Engineer: Which two chains are we discussing?

Analyst: The target is ribosomal silencing factor RsfS from Gammaproteobacteria, a protein that keeps the large ribosomal subunit from joining the small one. The binder is a nanobody.

Target, RsfS: MTKLLTAAELKDLALASIEELKAQDITVLDVRGKASFTDFMIVASGTSDRHLKAMSNQIHIDAKAAGNPPLSTEGEDTRNWILVDLGDVIVHLMRPEVREMYEIEKLWRIGGNMRTSNHSA
Starting nanobody: QVQLVESGGGLVQAGGSLRLSCAVSGRTSSIITVGWFRQAPGKEREFVAGISLIDGSTYVADSAKGRFTISRDNAKNSVYLQMDSLKPEDTALYYCAAGWGSLYTFRKSISNIDYWGQGTQVTVSS

Predicted starting complex, target first:
Amino acid sequence: MTKLLTAAELKDLALASIEELKAQDITVLDVRGKASFTDFMIVASGTSDRHLKAMSNQIHIDAKAAGNPPLSTEGEDTRNWILVDLGDVIVHLMRPEVREMYEIEKLWRIGGNMRTSNHSA
Amino acid sequence: QVQLVESGGGLVQAGGSLRLSCAVSGRTSSIITVGWFRQAPGKEREFVAGISLIDGSTYVADSAKGRFTISRDNAKNSVYLQMDSLKPEDTALYYCAAGWGSLYTFRKSISNIDYWGQGTQVTVSS
């Protein structure tokens, strides 16, 4: 079991993981050619600290099963912002108020291949 | 539009201490990792220490572990590198660096760094 996922396949796997747990306001940013540290960024909102942690845990389970265990996870104890680094994909799981404050996707939106949601949480 | 301004460098005798400061200004809301790299003459720029702005976790390079401590002051938008037990081999130009990637990504390659300061010189005499 040594087949590696492409960046796009890994992105789809991470998306499926958080969609299964009803992630809100999902944004996918294609940063290939714009960032050197990753190929895709996923930003999603959660309704509670437990929801964020559940989504992070699901990504860990699914990514490990696919042979791409997370390289690192930051923020699990913050209760409002978890970053899961899968290498070719970075996932930000955030409470809406933190997401609004940090505006991560705005930096990449102009040059990114992204569809922006118009919904508020 | 992020600006990083280092200060605190200078000449110090071996065994001494210095505290470097990095003032972070401009549109900083996208920065999630800040840290320090250094470059000695004739050598490649190397990672020294980093701190996650998400959860405050830190990583210090093996060459500096136990001697250097990185910290932040959110009220002053500043990151500090406390350097104790300095050795002549610590002599280098020290750069503040910031990025959009995780602390893991930040420490793996200078190509992953999105913003650099101009550097502050640290010289450790024997």

Residue numbers simply count along each chain as shown. Every structure and every binding outcome here is computed; none has been measured.

Engineer: What does the site look like, and how does the starting design sit on it?

Analyst: The target offers a greasy, aromatic surface edged with acid. Strands supply Leu71, Ser72, Glu74, Trp81, Leu83 and Asp85, a helical stretch supplies Tyr102, Leu107 and Trp108, and loops add Ser36, Phe37 and Gly75.

In the starting model, the binder's CDR1 places Ile32 against target Trp81. In CDR2, Ser52 hydrogen-bonds to Glu74, Ile54 covers Trp81 and Leu83, and Asp55 hydrogen-bonds to the backbone of Gly75 despite sitting close to Glu74, which is also negative. CDR3 does the most: Trp100 lies on Phe37, Leu107 and Trp108, Ser102 and Thr105 hydrogen-bond to Asp85, the backbone of Leu103 hydrogen-bonds to Glu74, Tyr104 rests on Leu71 and Ser72, and Asn112 touches Phe37.

Engineer: Take a variant with two CDR3 swaps, tryptophan 100 to proline and asparagine 112 to threonine. How does it compare with the starting design?

Analyst: It is predicted to bind better, so it becomes the incumbent. Pro100 keeps Phe37 and Trp108 but gives up Leu107, while Thr112 keeps Phe37 and adds Ser36. The modelled pose also shifts, so the gain can't be assigned to either swap.

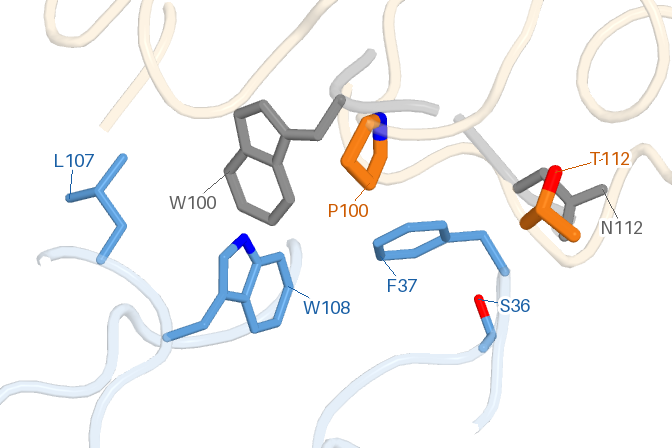
Tryptophan 100 to proline and asparagine 112 to threonine, near target Ser36, Phe37, Leu107 and Trp108; old side chains are gray, new ones orange and target residues blue. Only one of the repeated predictions is pictured each time, with dashes for its possible hydrogen bonds; the text goes by what most predictions agree on, which may be fewer bonds.

Engineer: Next, isoleucine 54 to threonine in CDR2, together with threonine 105 to serine in CDR3?

Analyst: This variant is predicted to bind far worse, and the incumbent stays. Ile54 had covered Trp81 and Leu83, and Thr105 had bonded to Asp85; the model no longer settles on a trustworthy arrangement for either. Threonine is more polar than isoleucine, which may suit the greasy patch poorly, but the pair leaves the blame shared.

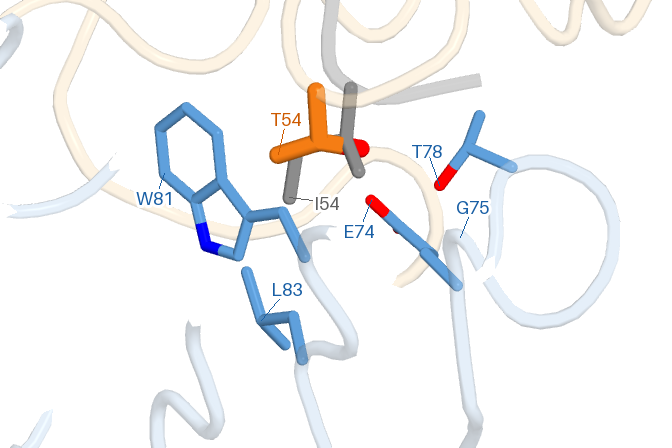
Isoleucine 54 to threonine, near target Glu74, Gly75, Thr78, Trp81 and Leu83.

Engineer: And isoleucine 54 to valine, alone?

Analyst: It is predicted to bind about as well as the incumbent, which keeps its isoleucine. Val54 still covers Trp81 and Leu83 and also touches Glu74. Valine is smaller but just as nonpolar, which probably explains why so little changes.

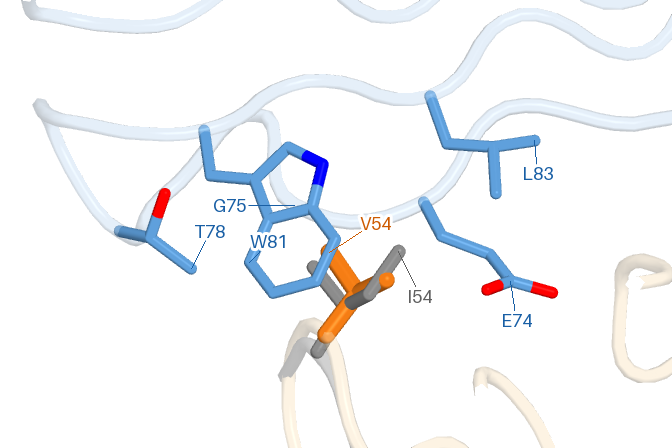
Isoleucine 54 to valine, near target Glu74, Gly75, Thr78, Trp81 and Leu83.

Engineer: Now serine 29 to arginine in CDR1, with aspartate 114 to threonine in CDR3?

Analyst: Predicted binding is worse, so the incumbent holds. Ser29 had only grazed the helical stretch at Tyr102, Ile104 and Leu107; Arg29 lies against Tyr102 and forms a salt bridge with Glu103. Asp114 had brushed Ser36, and Thr114 makes no lasting contact. Ser102 also picks up Leu83. On contacts alone this looks like a gain, so they don't explain the result.

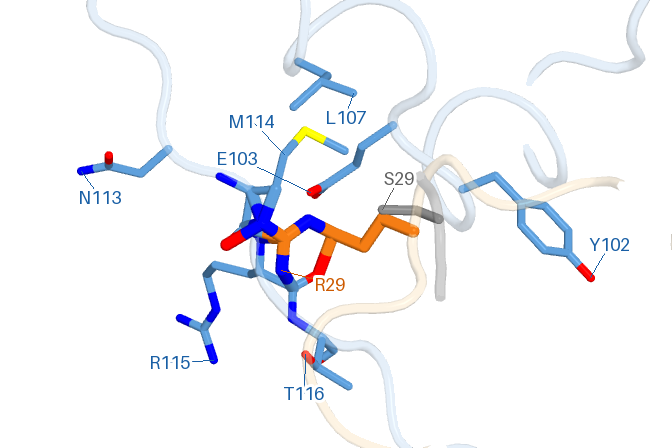
Serine 29 to arginine, near target Tyr102, Glu103 and Leu107, with Asn113 to Thr116 also drawn.

Engineer: What about serine 29 to lysine with tyrosine 104 to arginine, one in CDR1 and one in CDR3?

Analyst: That variant is predicted to bind far worse than the incumbent, which remains in place. Each new side chain finds an acidic partner: Lys29 pairs with Glu103 and Arg104 with Asp85. But Arg104 keeps only Leu71 of Tyr104's two contacts, Thr105 loses its hydrogen bond to Asp85, and Ser102 moves its packing from Asp85 to Leu83. Pro100 trades Phe37 for Leu107. Perhaps the new charge at 104 disturbs the contacts already made at Asp85, though the two swaps aren't separated.

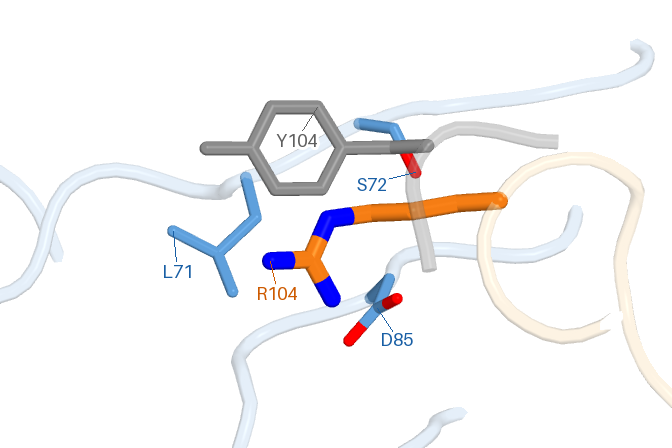
Tyrosine 104 to arginine, near target Leu71, Ser72 and Asp85.

Engineer: Consider tyrosine 115 to isoleucine, near the end of CDR3.

Analyst: It is predicted to bind better, and it takes over as the incumbent, now carrying Pro100, Thr112 and Ile115. Neither Tyr115 nor Ile115 holds a steady contact with the target, and the backbone hydrogen bond from Ser111 to Ser36 is even lost. The interface gives no reason for the improvement.

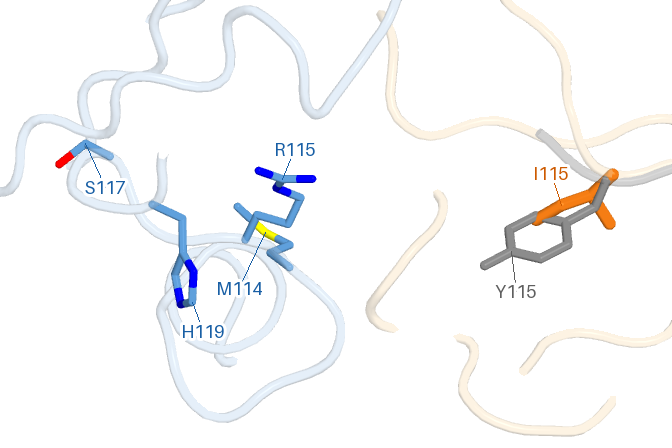
Tyrosine 115 to isoleucine, with target Met114, Arg115, Ser117 and His119 drawn.

Engineer: On that new incumbent, serine 52 to valine in CDR2 plus tyrosine 104 to glutamate in CDR3?

Analyst: The variant is predicted to bind far worse and isn't kept. Ser52 had hydrogen-bonded to Glu74, and Tyr104 had rested on Leu71 and Ser72; no reliable placement is predicted for their replacements. A negative charge at 104, in the neighborhood of Asp85, may be repelled. Valine's side chain can't hydrogen-bond either, so both swaps remain suspects.

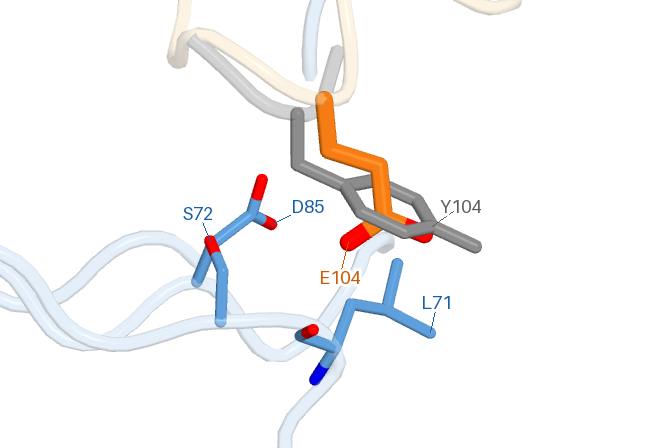
Tyrosine 104 to glutamate, laid onto the earlier design's pose, near target Leu71, Ser72 and Asp85.

Engineer: Serine 102 to aspartate, a single swap in CDR3?

Analyst: Much worse binding is predicted, and the incumbent is unchanged. Ser102 both packs against Asp85 and hydrogen-bonds to it. Aspartate would set one negative charge against another there, a likely reason that the model loses confidence in the pose. With only one swap, the penalty belongs to this position.

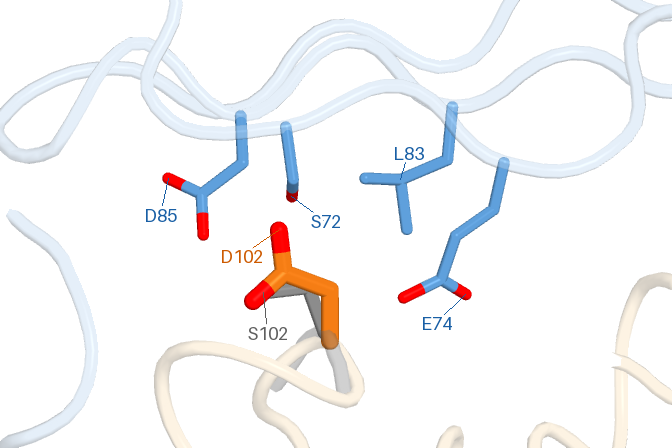
Serine 102 to aspartate, laid onto the earlier design's pose, near target Ser72, Glu74, Leu83 and Asp85.

Engineer: Then glycine 101 to leucine and threonine 105 to serine, both in CDR3?

Analyst: This one is predicted to bind worse, leaving the incumbent as it was. Leu101 packs against Phe37, which Gly101 had hardly reached, and Ser105 keeps the hydrogen bond to Asp85. Ser30 gains Leu107, and the backbone of Thr112 gains a bond to Ser36. Nothing in those contacts accounts for the loss, nor can it be split between the swaps.

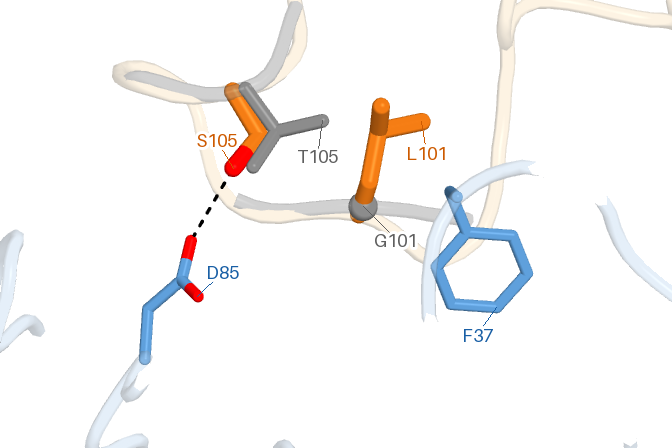
Threonine 105 to serine and glycine 101 to leucine, near target Phe37 and Asp85.

Engineer: Back to position 100: proline 100 to isoleucine?

Analyst: It is predicted to bind worse, so Pro100 stays. Ile100 retains Phe37 and Trp108 and recovers Leu107, which means it touches more of the target than proline does. The contact list doesn't say why that fails to help.

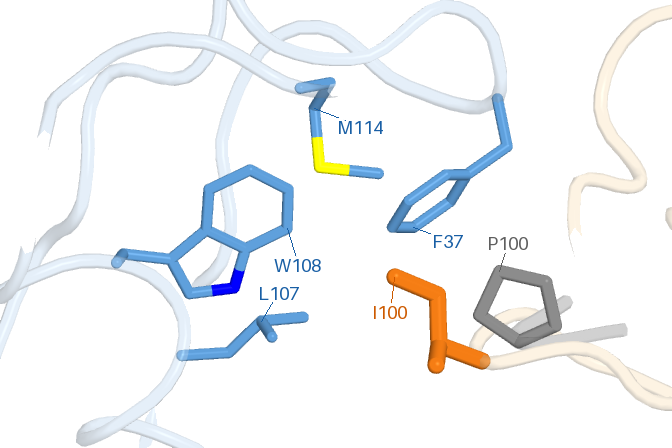
Proline 100 to isoleucine, near target Phe37, Leu107, Trp108 and Met114.

Engineer: Proline 100 to valine, with threonine 112 to aspartate?

Analyst: The pair is predicted to bind far worse, and the incumbent stands. Val100 keeps Phe37 but loses Trp108. Asp112 still touches Ser36 and Phe37 and adds a hydrogen bond to Ser36. The lost Trp108 contact may contribute, but the effect of aspartate isn't isolated.

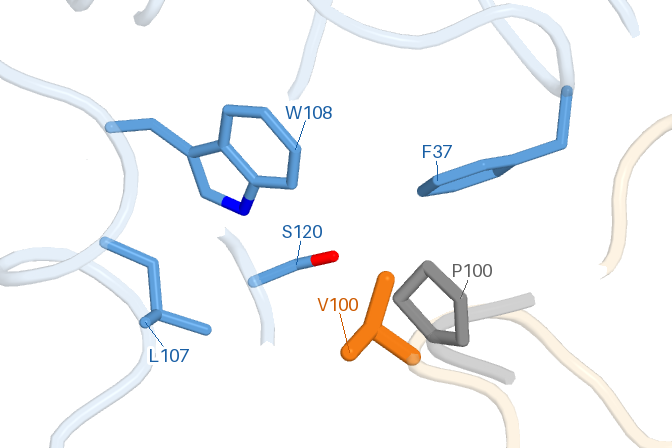
Proline 100 to valine, near target Phe37, Leu107, Trp108 and Ser120.

Engineer: Aspartate 55 to isoleucine in CDR2, with tyrosine 104 to phenylalanine in CDR3?

Analyst: Again, binding is predicted to be far worse, and neither swap is carried forward. Asp55 had hydrogen-bonded to the backbone of Gly75, something an isoleucine side chain cannot do. Tyr104 had covered Leu71 and Ser72. The model places neither new residue with confidence, and this pair alone can't say how much phenylalanine matters.

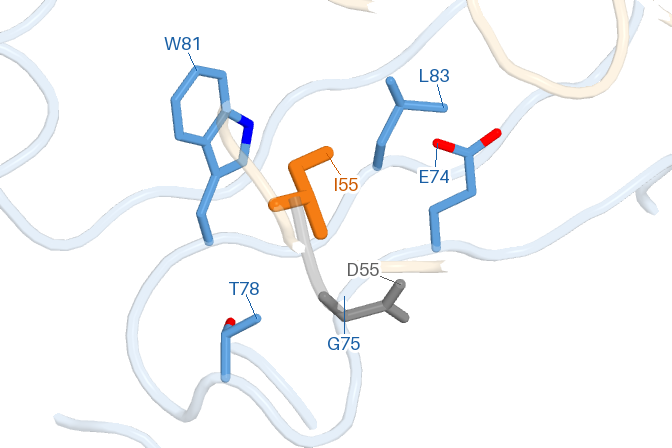
Aspartate 55 to isoleucine, near target Glu74, Gly75, Thr78, Trp81 and Leu83.

Engineer: Leucine 103 to isoleucine, a subtle change of shape in CDR3?

Analyst: It is predicted to bind worse, and Leu103 is retained. The hydrogen bond to Glu74 comes from the backbone at 103 and survives the swap, so the listed contacts offer no explanation.

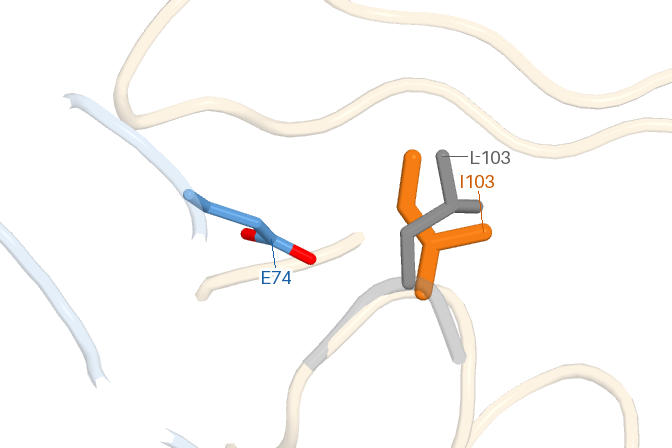
Leucine 103 to isoleucine, near target Glu74.

Engineer: Tyrosine 104 to leucine, on its own?

Analyst: This variant is predicted to bind worse, so the incumbent keeps its tyrosine. Leu104 still covers Leu71 and Ser72, and Ser30 gains Leu107. What goes missing is the aromatic ring and its hydroxyl, which may be worth more here than the matching contacts suggest.

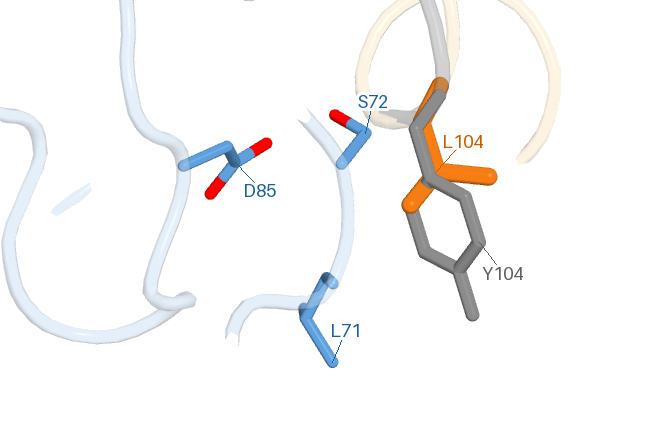
Tyrosine 104 to leucine, near target Leu71, Ser72 and Asp85.

Engineer: And aspartate 55 to threonine, also alone?

Analyst: It is predicted to bind far worse, and the incumbent stays. Asp55's hydrogen bond to the Gly75 backbone is no longer modelled with any confidence. Threonine is polar but uncharged, so removing the like charge beside Glu74 brings no predicted benefit; the Gly75 bond probably matters more.

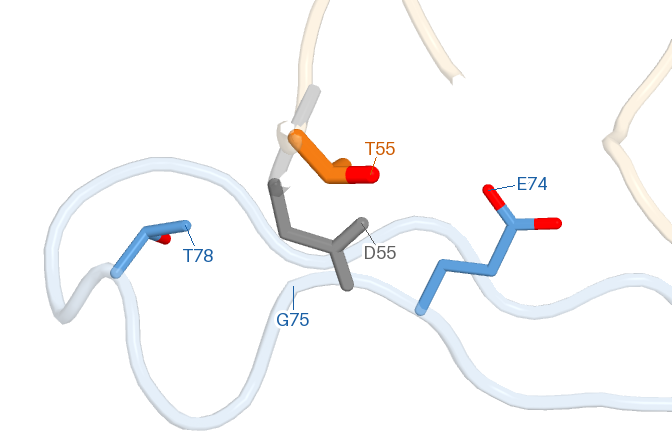
Aspartate 55 to threonine, near target Glu74, Gly75 and Thr78.

Engineer: So which design finishes on top?

Analyst: The incumbent carrying proline 100, threonine 112 and isoleucine 115. It is predicted to bind better than the starting design, and its modelled interface is confident.

Final design: QVQLVESGGGLVQAGGSLRLSCAVSGRTSSIITVGWFRQAPGKEREFVAGISLIDGSTYVADSAKGRFTISRDNAKNSVYLQMDSLKPEDTALYYCAAGPGSLYTFRKSISTIDIWGQGTQVTVSS

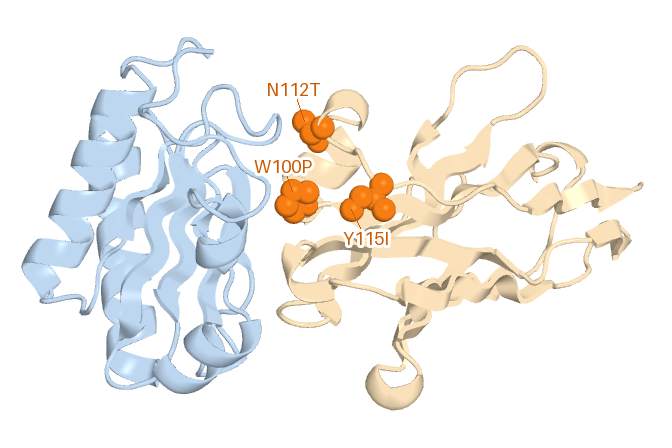
The whole final complex, target in pale blue and binder in pale orange, with the side chains that differ from the start as orange spheres.

Engineer: What does this target want from a binder?

Analyst: In CDR2, the predictions favor aspartate at 55, bonded to the Gly75 backbone: threonine alone is costly, and isoleucine fares no better in a pair. Position 54 wants a nonpolar side chain over Trp81 and Leu83. Valine matches isoleucine, while threonine appears only in a poor pair. Ser52, bonded to Glu74, looks worth keeping, though it is tested only alongside a change at 104.

In CDR3, position 102 wants a small, uncharged residue beside Asp85, and aspartate is the clear thing to avoid. Position 104 favors tyrosine over Leu71 and Ser72. Leucine alone is worse; arginine, glutamate and phenylalanine all sit in far worse pairs, so their own costs are uncertain. Leu103 is preferred to isoleucine. Thr105 is best left alone, although serine is tried only in pairs.

Proline at 100 beats isoleucine directly, but its advantage over tryptophan is tied up with threonine at 112. Isoleucine at 115 helps for reasons the interface doesn't show.

Engineer: And the broader lesson?

Analyst: Don't simply count contacts. New salt bridges to Glu103 from position 29 appear only in variants predicted to bind worse, and extra packing at 100 or 101 brings no predicted gain. The predictions favor protecting the polar bonds to Glu74, Gly75 and Asp85 and the nonpolar cover on Trp81 and Leu83, then making small changes around them.